Replacing residues in a minibinder against a Cellulophaga PH domain-containing protein

A helical tyrosine, its broad ring met by two of the binder's helices, was the landmark of the site. The target was a PH domain-containing protein from Cellulophaga, possibly just one domain of it, and the binder had 64 residues. All structures and changes in binding described here were computed, not measured.

Target sequence: MRTFNLTESDTTILLKKDKAEIENWIENLEFINTELEYFTEIETKILKDNSINQLIQTLKRGNTLKLGILYRCESNMSKIRECDSMQCDTYYLNNHEKNRTSYLEHMKLCYQLKTKIYDNLLKFKVT

Starting binder: SLEEAYELYEQAKTSGDPKFLLKLLEYGIENYSDDDDDDDDDDEEEMELWQELLKGAIRAFMAQ

Predicted starting complex, target first:
């Protein structure tokens, strides 16, 4: 039984957890990227609503930017063993907390867009 | 055909992929637009059934 576990062991566990989160977030955003392309077609062909179009385009840009950031973070975390200072470890942990906040905010906006699109589609009538 | 609409509905419901929702929407526009001679009672029943399928698929998406 281990009665003491020093900061390095805790840091390693936290970094491993953060890496797994990043991998999951990437998968979710890649799926959202595909969804947003089809929502663009639905808006163009069916809803024809400029406010919805603008929301879709804003979230497409945001989704692309967040994917790019997370891909770089994933690559950098694969190189963490080359990090030989507490300052380096702290940088990755703090950056991940910032990324978590940004990710959750983006996911909330995507949910709101999907709800708006589907609410409008429930009213759709062929003319 | 209406079998086509049922297939698209089932694919939309099980997959959650908006690709099939778009196809279901396009089917309805193509088959029930104002340009049709829609004196036929069968066309009215088919459009109503298609609309229930569309709403069902959308509600399934919203439940996820």
């Amino acid at each position: 039984m281990r009665t003491f576990n020093l900061t390095e062991s805790d840091t390693t566990i936290l970094l491993k957890k953060d890496k797994a989160e990043i991998e999951n977030w990437i998968e979710n955003l890649e799926f959202i990227n595909t969804e947003l392309e089809y929502f663009t077609e639905i808006e163009t062909k069916i809803l024809k609503d400029n406010s919805i179009n603008q929301l879709i385009q804003t979230l497409k840009r945001g989704n692309t930017l967040k994917l790019g950031i997370l891909y770089r973070c994933e690559s950098n975390m694969s190189k963490i063993r080359e990090c030989d200072s507490m300052q380096c470890d702290t940088y990755y942990l703090n950056n991940h907390e910032k990324n978590r906040t940004s990710y959750l905010e983006h996911m909330k906006l995507c949910y709101q867009l999907k709800t708006k699109i589907y609410d409008n589609l429930l009213k759709f009538k062929v003319t | 055909s209406l079998e086509e609409a049922y297939e698209l509905y089932e694919q939309a419901k099980t997959s959650g992929d908006p690709k099939f929702l778009l196809k279901l929407l396009e089917y309805g526009i193509e088959n029930y637009s104002d340009d049709d001679d829609d004196d036929d009672d069968d066309d009215e029943e088919e459009m109503e059934l298609w609309q229930e399928l569309l709403k069902g698929a959308i509600r399934a998406f919203m439940a996820q």

That tyrosine, the target's Tyr118, lay near Leu121, Leu122 and a loop running from Phe124 to Thr127. Another helical stretch, Glu35 to Ile46, completed the site. Each variant was built on the baseline, the best design up to that point. Replacements always refer to the binder.

1. D17A, E26D and F61G came together. Loop residue Asp17 had grazed the target's Tyr38, Glu26 in helix 2 had formed a salt bridge with its Lys45, and Phe61 in helix 3 had rested on its Tyr118. This binder was predicted to stick far worse than the baseline. No reliable pose emerged. Aspartate's shorter reach and the missing ring were both plausible causes.

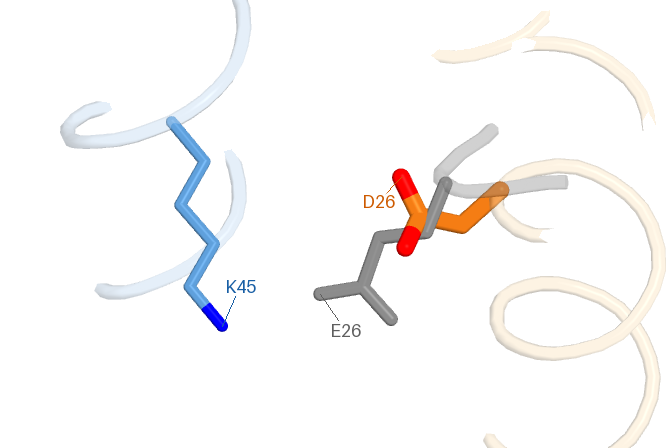
E26D near the target's Lys45, overlaid on the earlier pose, with the old side chain gray, the new one orange and target residues blue. Throughout, dashed lines are the polar contacts of just the one model drawn; the discussion ignores those that don't recur across predictions.

2. P18Y, E26R and D34N altered a helix 2 proline lying against the target's Glu35, Tyr38 and Phe39, the partner of its Lys45, and a loop aspartate that touched its Thr127 and shared a backbone hydrogen bond with it. The complex was likely far looser than the baseline's. Its arrangement was uncertain, but arginine facing lysine could have turned attraction into repulsion.

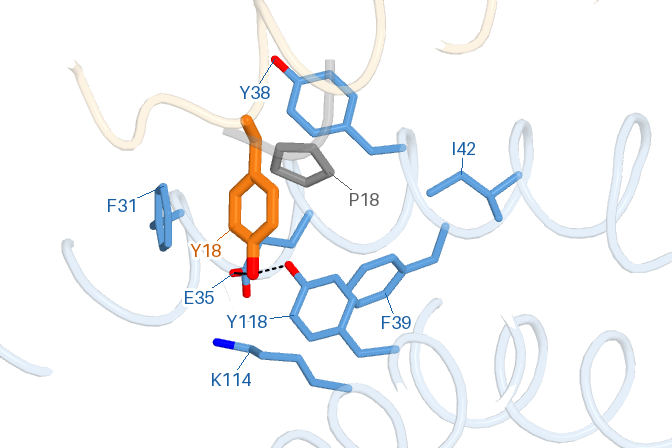
P18Y among target residues including Glu35, Tyr38, Phe39 and Tyr118.

3. R59K exchanged a helix 3 arginine that had no lasting target contact. Predicted affinity stood about level with the baseline's, and the replacement was not kept. Lysine preserved the charge and made no lasting contact either, which probably explained the indifference.

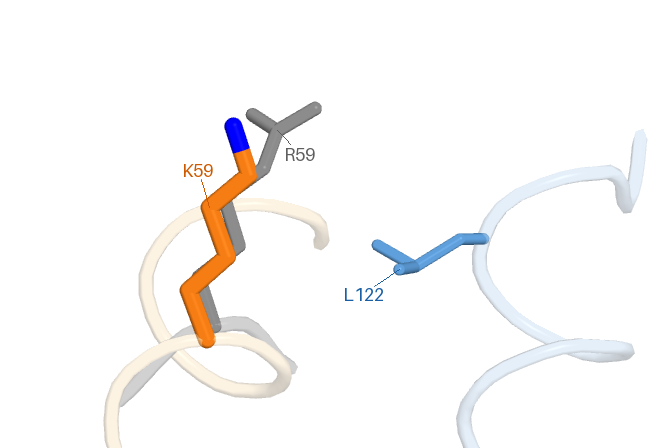
R59K beside the target's Leu122.

4. P18G, K19Q, D34W and R59K were combined. The binder's Pro18 and Lys19 had both leaned on the target's Tyr38, and Asp34 on its Thr127, while Arg59 had been free. The variant was expected to stick far worse than the baseline. It could not be placed confidently. Since R59K alone had been neutral, suspicion fell on the others, including the loss of proline's rigid ring.

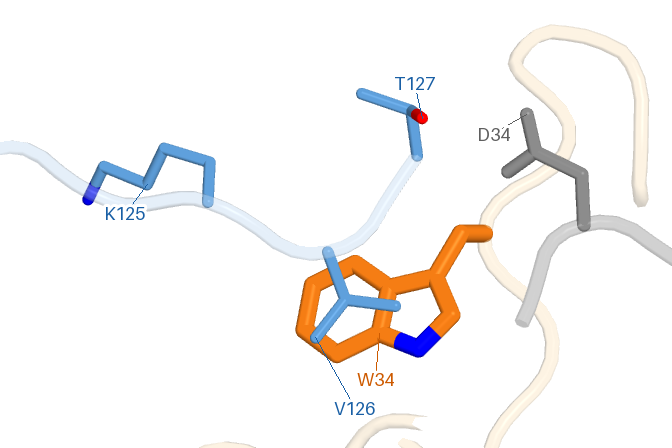
D34W by the target's Lys125, Val126 and Thr127, overlaid on the earlier pose.

5. L25A, M47R and L54F came next. Leu25 in helix 2 had touched the target's Ile42, Ile46, Leu121 and Phe124, whereas Met47 and Leu54 in helix 3 had no steady partners. The complex was likely tighter than the baseline's, and all three replacements were carried forward. Ala25 kept only the target's Ile46, Phe54 reached its Phe124, and Arg47 stayed free. The ring may have used room that leucine vacated, though no replacement was tested alone.

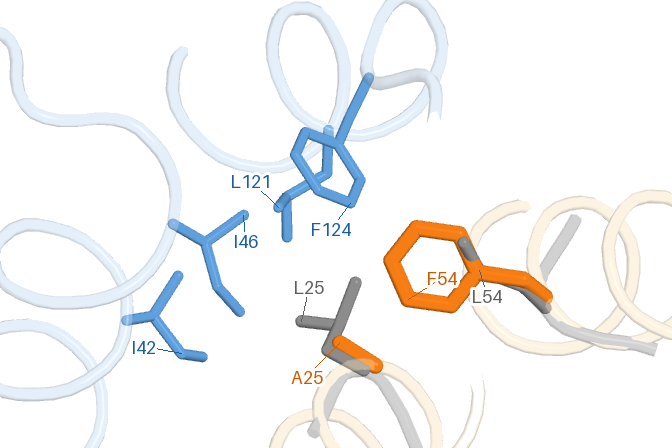
L25A and L54F with the target's Ile42, Ile46, Leu121 and Phe124.

6. D34S, Q51M and F61E changed the binder's contacts with Thr127, Phe124 and Tyr118, respectively. Gln51, in helix 3, had hydrogen-bonded to the backbone of the target's Phe124. Computed affinity stood far below the baseline's. Ser34 lost contact, Met51 only brushed the target's loop, and Glu61 still lay on its Tyr118. Methionine could not donate glutamine's hydrogen bond, and a carboxylate probably suited the aromatic face poorly.

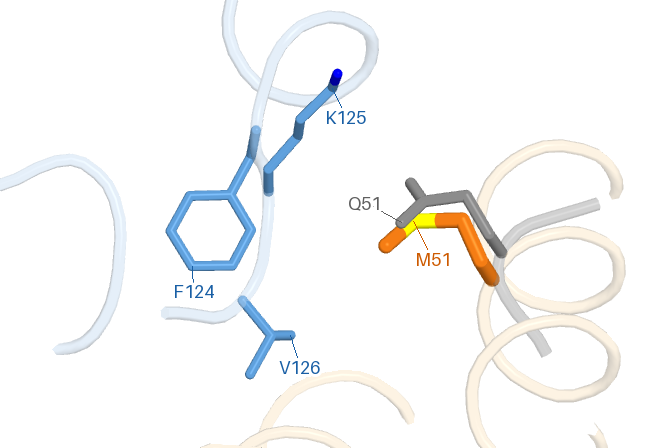
Q51M beside the target's Phe124, Lys125 and Val126.

7. F61M alone replaced the ring resting on the target's Tyr118. This binder was predicted to stick better than the baseline and took its place. Met61 met the same tyrosine, while the binder's Ala25 eased away from the target's Ile46. The contacts did not explain the gain, though a flexible nonpolar chain may have fitted more comfortably than a rigid ring.

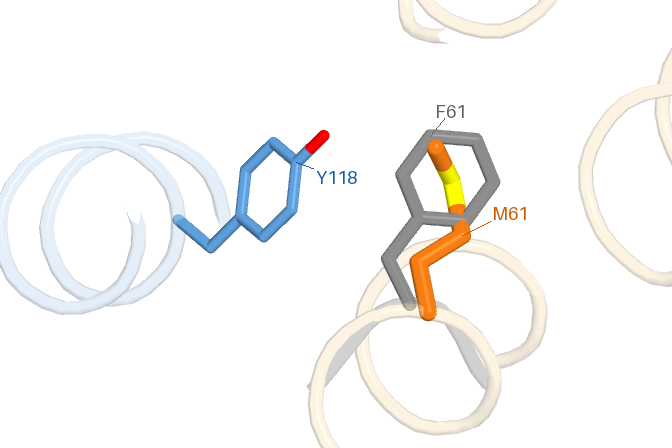
F61M against the target's Tyr118.

8. L21I, G28L, D34S and K55H were made together. In helix 2, Leu21 had touched the target's Tyr118 and Gly28 had skimmed its Val126; Asp34 had held its Thr127, and Lys55 in helix 3 its Leu122. The complex was likely looser than the baseline's. Yet Leu28 settled on the target's Val126, and Ser34 and His55 added hydrogen bonds to its backbone. Meanwhile Ile21 left Tyr118 and the binder's Trp50 left Val126, so the new contacts may simply have displaced better ones.

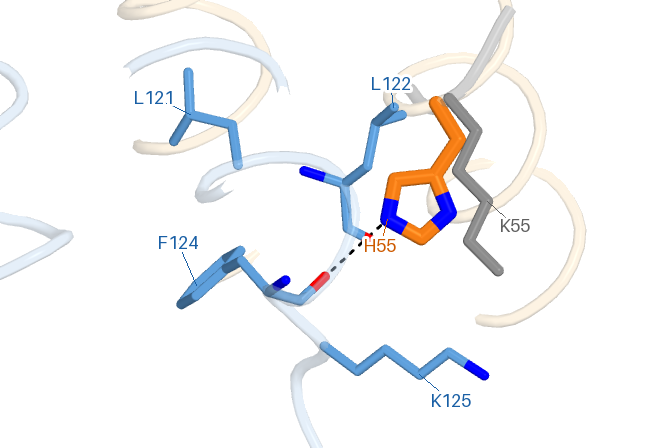
K55H with the target's Leu121, Leu122, Phe124 and Lys125.

9. Y32E, S33N and D34S covered the end of helix 2 and the following loop. Tyr32 and Ser33 had grazed the target's Val126, and Asp34 had been hydrogen-bonded to its Thr127. Modelled affinity stood far below the baseline's. Glu32 pressed on Val126, but Asn33 and Ser34 had no steady partners. The binder's Ile29 and Gln51 also lost the target's Phe124, suggesting a disturbance that spread beyond the replaced residues.

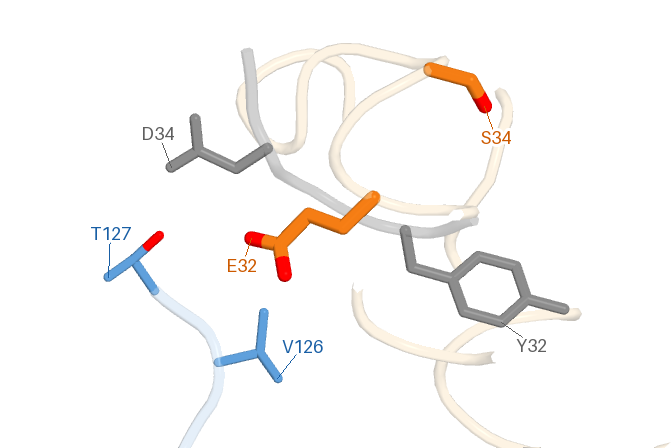
Y32E and D34S near the target's Val126 and Thr127, with the old binder overlaid on the new pose.

10. D17N, A25G, L49E and K55R followed. Asp17 and Ala25 had lightly touched the target's Tyr38 and Ile46, respectively, Leu49 in helix 3 had no steady partner, and Lys55 had rested on the target's Leu122. The variant was expected to stick better than the baseline, and all four replacements were kept. Asn17, Gly25 and Glu49 changed little in their contacts, but Arg55 added a hydrogen bond to the backbone of Leu122. The binder's Arg59 joined it there, and Glu26 nestled against the target's Lys45. These gains may have outweighed Phe54 loosening from Phe124 and the like charges of Arg55 and the target's Lys125.

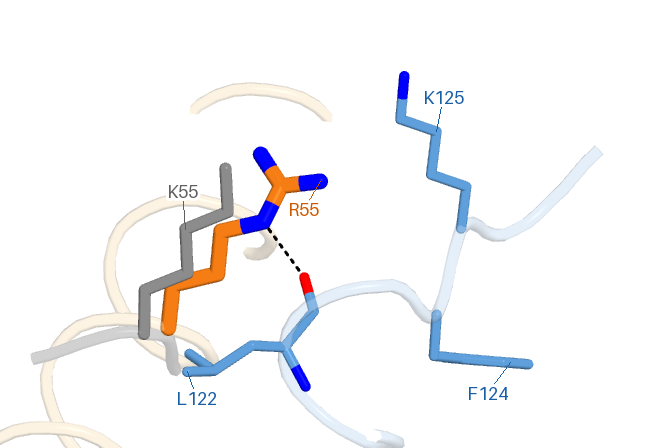
K55R with the target's Leu122, Phe124 and Lys125.

11. K19P, E26D, R55A and R59K altered the binder's contact with Tyr38, its salt bridge to Lys45, and both arginines on Leu122. The complex was likely far looser than the baseline's. No dependable pose was found. Proline could have strained helix 2, aspartate shortened the reach toward Lys45, and alanine could not supply arginine's hydrogen bond.

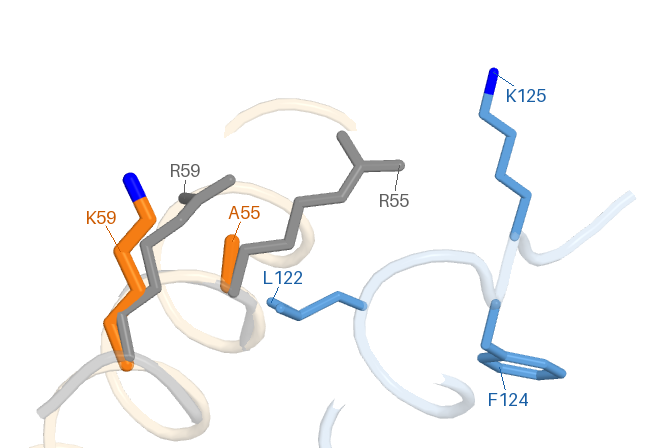
R55A and R59K near the target's Leu122, Phe124 and Lys125, overlaid on the earlier pose.

12. K19Y, D34Y and F54V replaced residues that had lain on the target's Tyr38, lain on its Thr127, and brushed its Leu121 and Phe124, respectively. Predicted affinity stood far below the baseline's. Both new tyrosines touched the target, but Val54 did not, and the binder's Gln51 and Arg55 lost their hydrogen bonds to the target's backbone. Helix 3 had perhaps shifted, and the binder's Lys23 now sat near the like-charged Lys45.

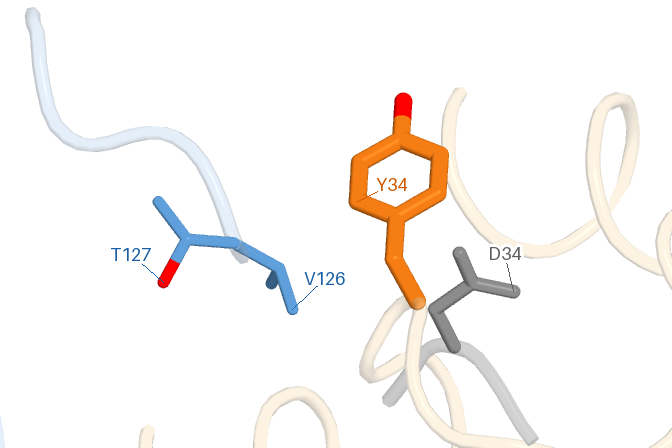
D34Y beside the target's Val126 and Thr127.

13. L21V shortened a side chain that had rested on the target's Tyr118. This binder was predicted to stick about as well as the baseline, which was retained. Val21 only grazed the target's Leu121, while the binder's Phe54 regained Phe124 and Asp34 left Thr127. Either the lost contacts mattered little or the regained one compensated.

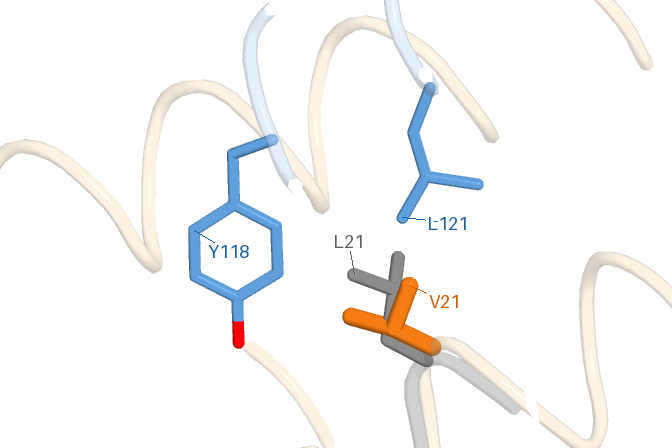
L21V near the target's Tyr118 and Leu121.

14. K19F, L21W, D34Y and I58F each introduced an aromatic ring. Lys19, Leu21 and Asp34 had touched the target's Tyr38, Tyr118 and Thr127, respectively, and Ile58 in helix 3 had fitted against its Tyr118, Leu121 and Leu122. The complex was likely far looser than the baseline's. The pose was unresolved, but two larger side chains beside Tyr118 may have overcrowded it.

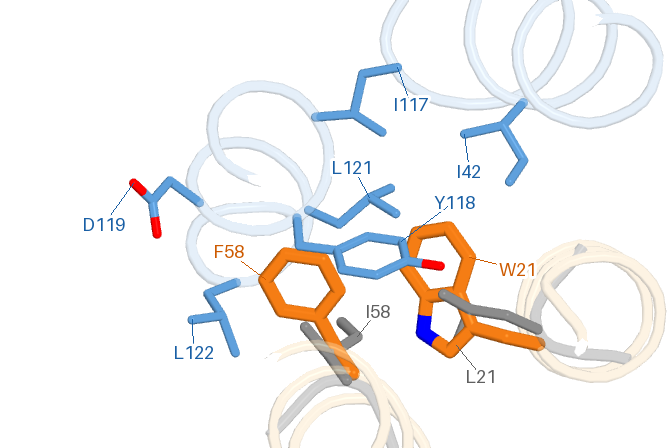
I58F and L21W around the target's Tyr118, Leu121 and Leu122, overlaid on the earlier pose.

15. P18L replaced the proline lying against the target's Glu35, Tyr38 and Phe39. Computed affinity stood roughly level with the baseline's, and proline stayed. Leu18 kept those partners and reached the target's Tyr118, but the binder's Met61 lost that tyrosine and Asp34 lost Thr127. The exchange apparently evened out.

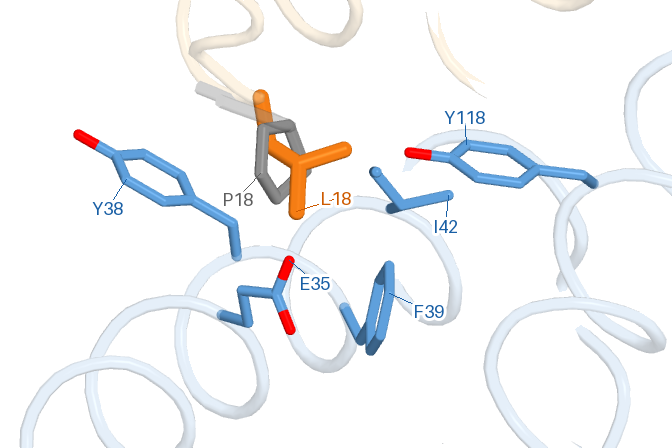
P18L with the target's Glu35, Tyr38, Phe39, Ile42 and Tyr118.

16. G16N, L22V and I58Y changed a loop glycine skimming the target's Glu35, a helix 2 leucine on its Glu41 and Ile42, and the isoleucine against its Tyr118, Leu121 and Leu122. The variant was expected to stick far worse than the baseline. No convincing pose appeared. As with I58F, a ring may have been too bulky, although valine's shorter reach or the loss of glycine's flexibility could also have contributed.

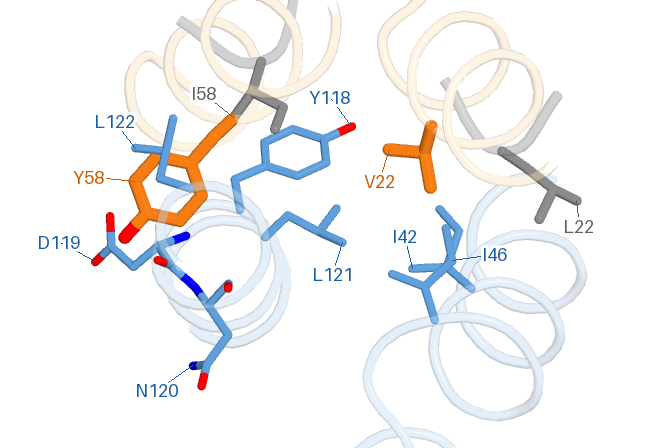
I58Y and L22V near the target's Ile42, Tyr118, Leu121 and Leu122, overlaid on the earlier pose.

The best design was variant 10, carrying D17N, L25G, M47R, L49E, L54F, K55R and F61M. It had a confidently modelled interface and was predicted to bind far better than the starting binder.

Final binder: SLEEAYELYEQAKTSGNPKFLLKLGEYGIENYSDDDDDDDDDDEEEREEWQELFRGAIRAMMAQ

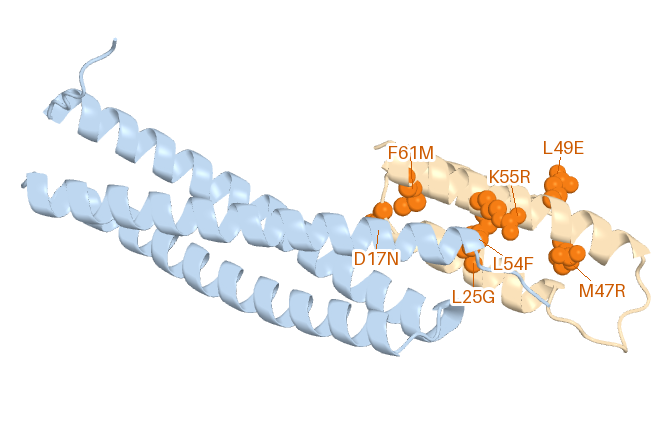
The final complex, with the target pale blue, the binder pale orange and side chains differing from the start as orange spheres.

The predictions favored nonpolar, nonaromatic side chains around the target's Tyr118: the binder's Leu21, Ile58, Met61 and Met62, with Met61 the only gain traced to a single replacement. Valine was tolerated at binder position 21, and leucine in place of Pro18. The binder's Pro18, Lys19 and Leu22 covered the target's Tyr38 and its neighbors, while Ile29 and Trp50 met its Phe124. A small residue at binder position 25 did well alongside Phe54.

The favored polar contacts came from long side chains on the binder: Glu26 paired with the target's Lys45, and Gln51 and Arg55 donated hydrogen bonds to the backbone of its Phe124 and Leu122. Predicted binding fell in variants that shortened or reversed the charge at binder position 26, put rings at 58, put glycine or glutamate at 61, or replaced Asp34 beside the target's Thr127. Those replacements always came with others, so they were grounds for caution rather than firm rules.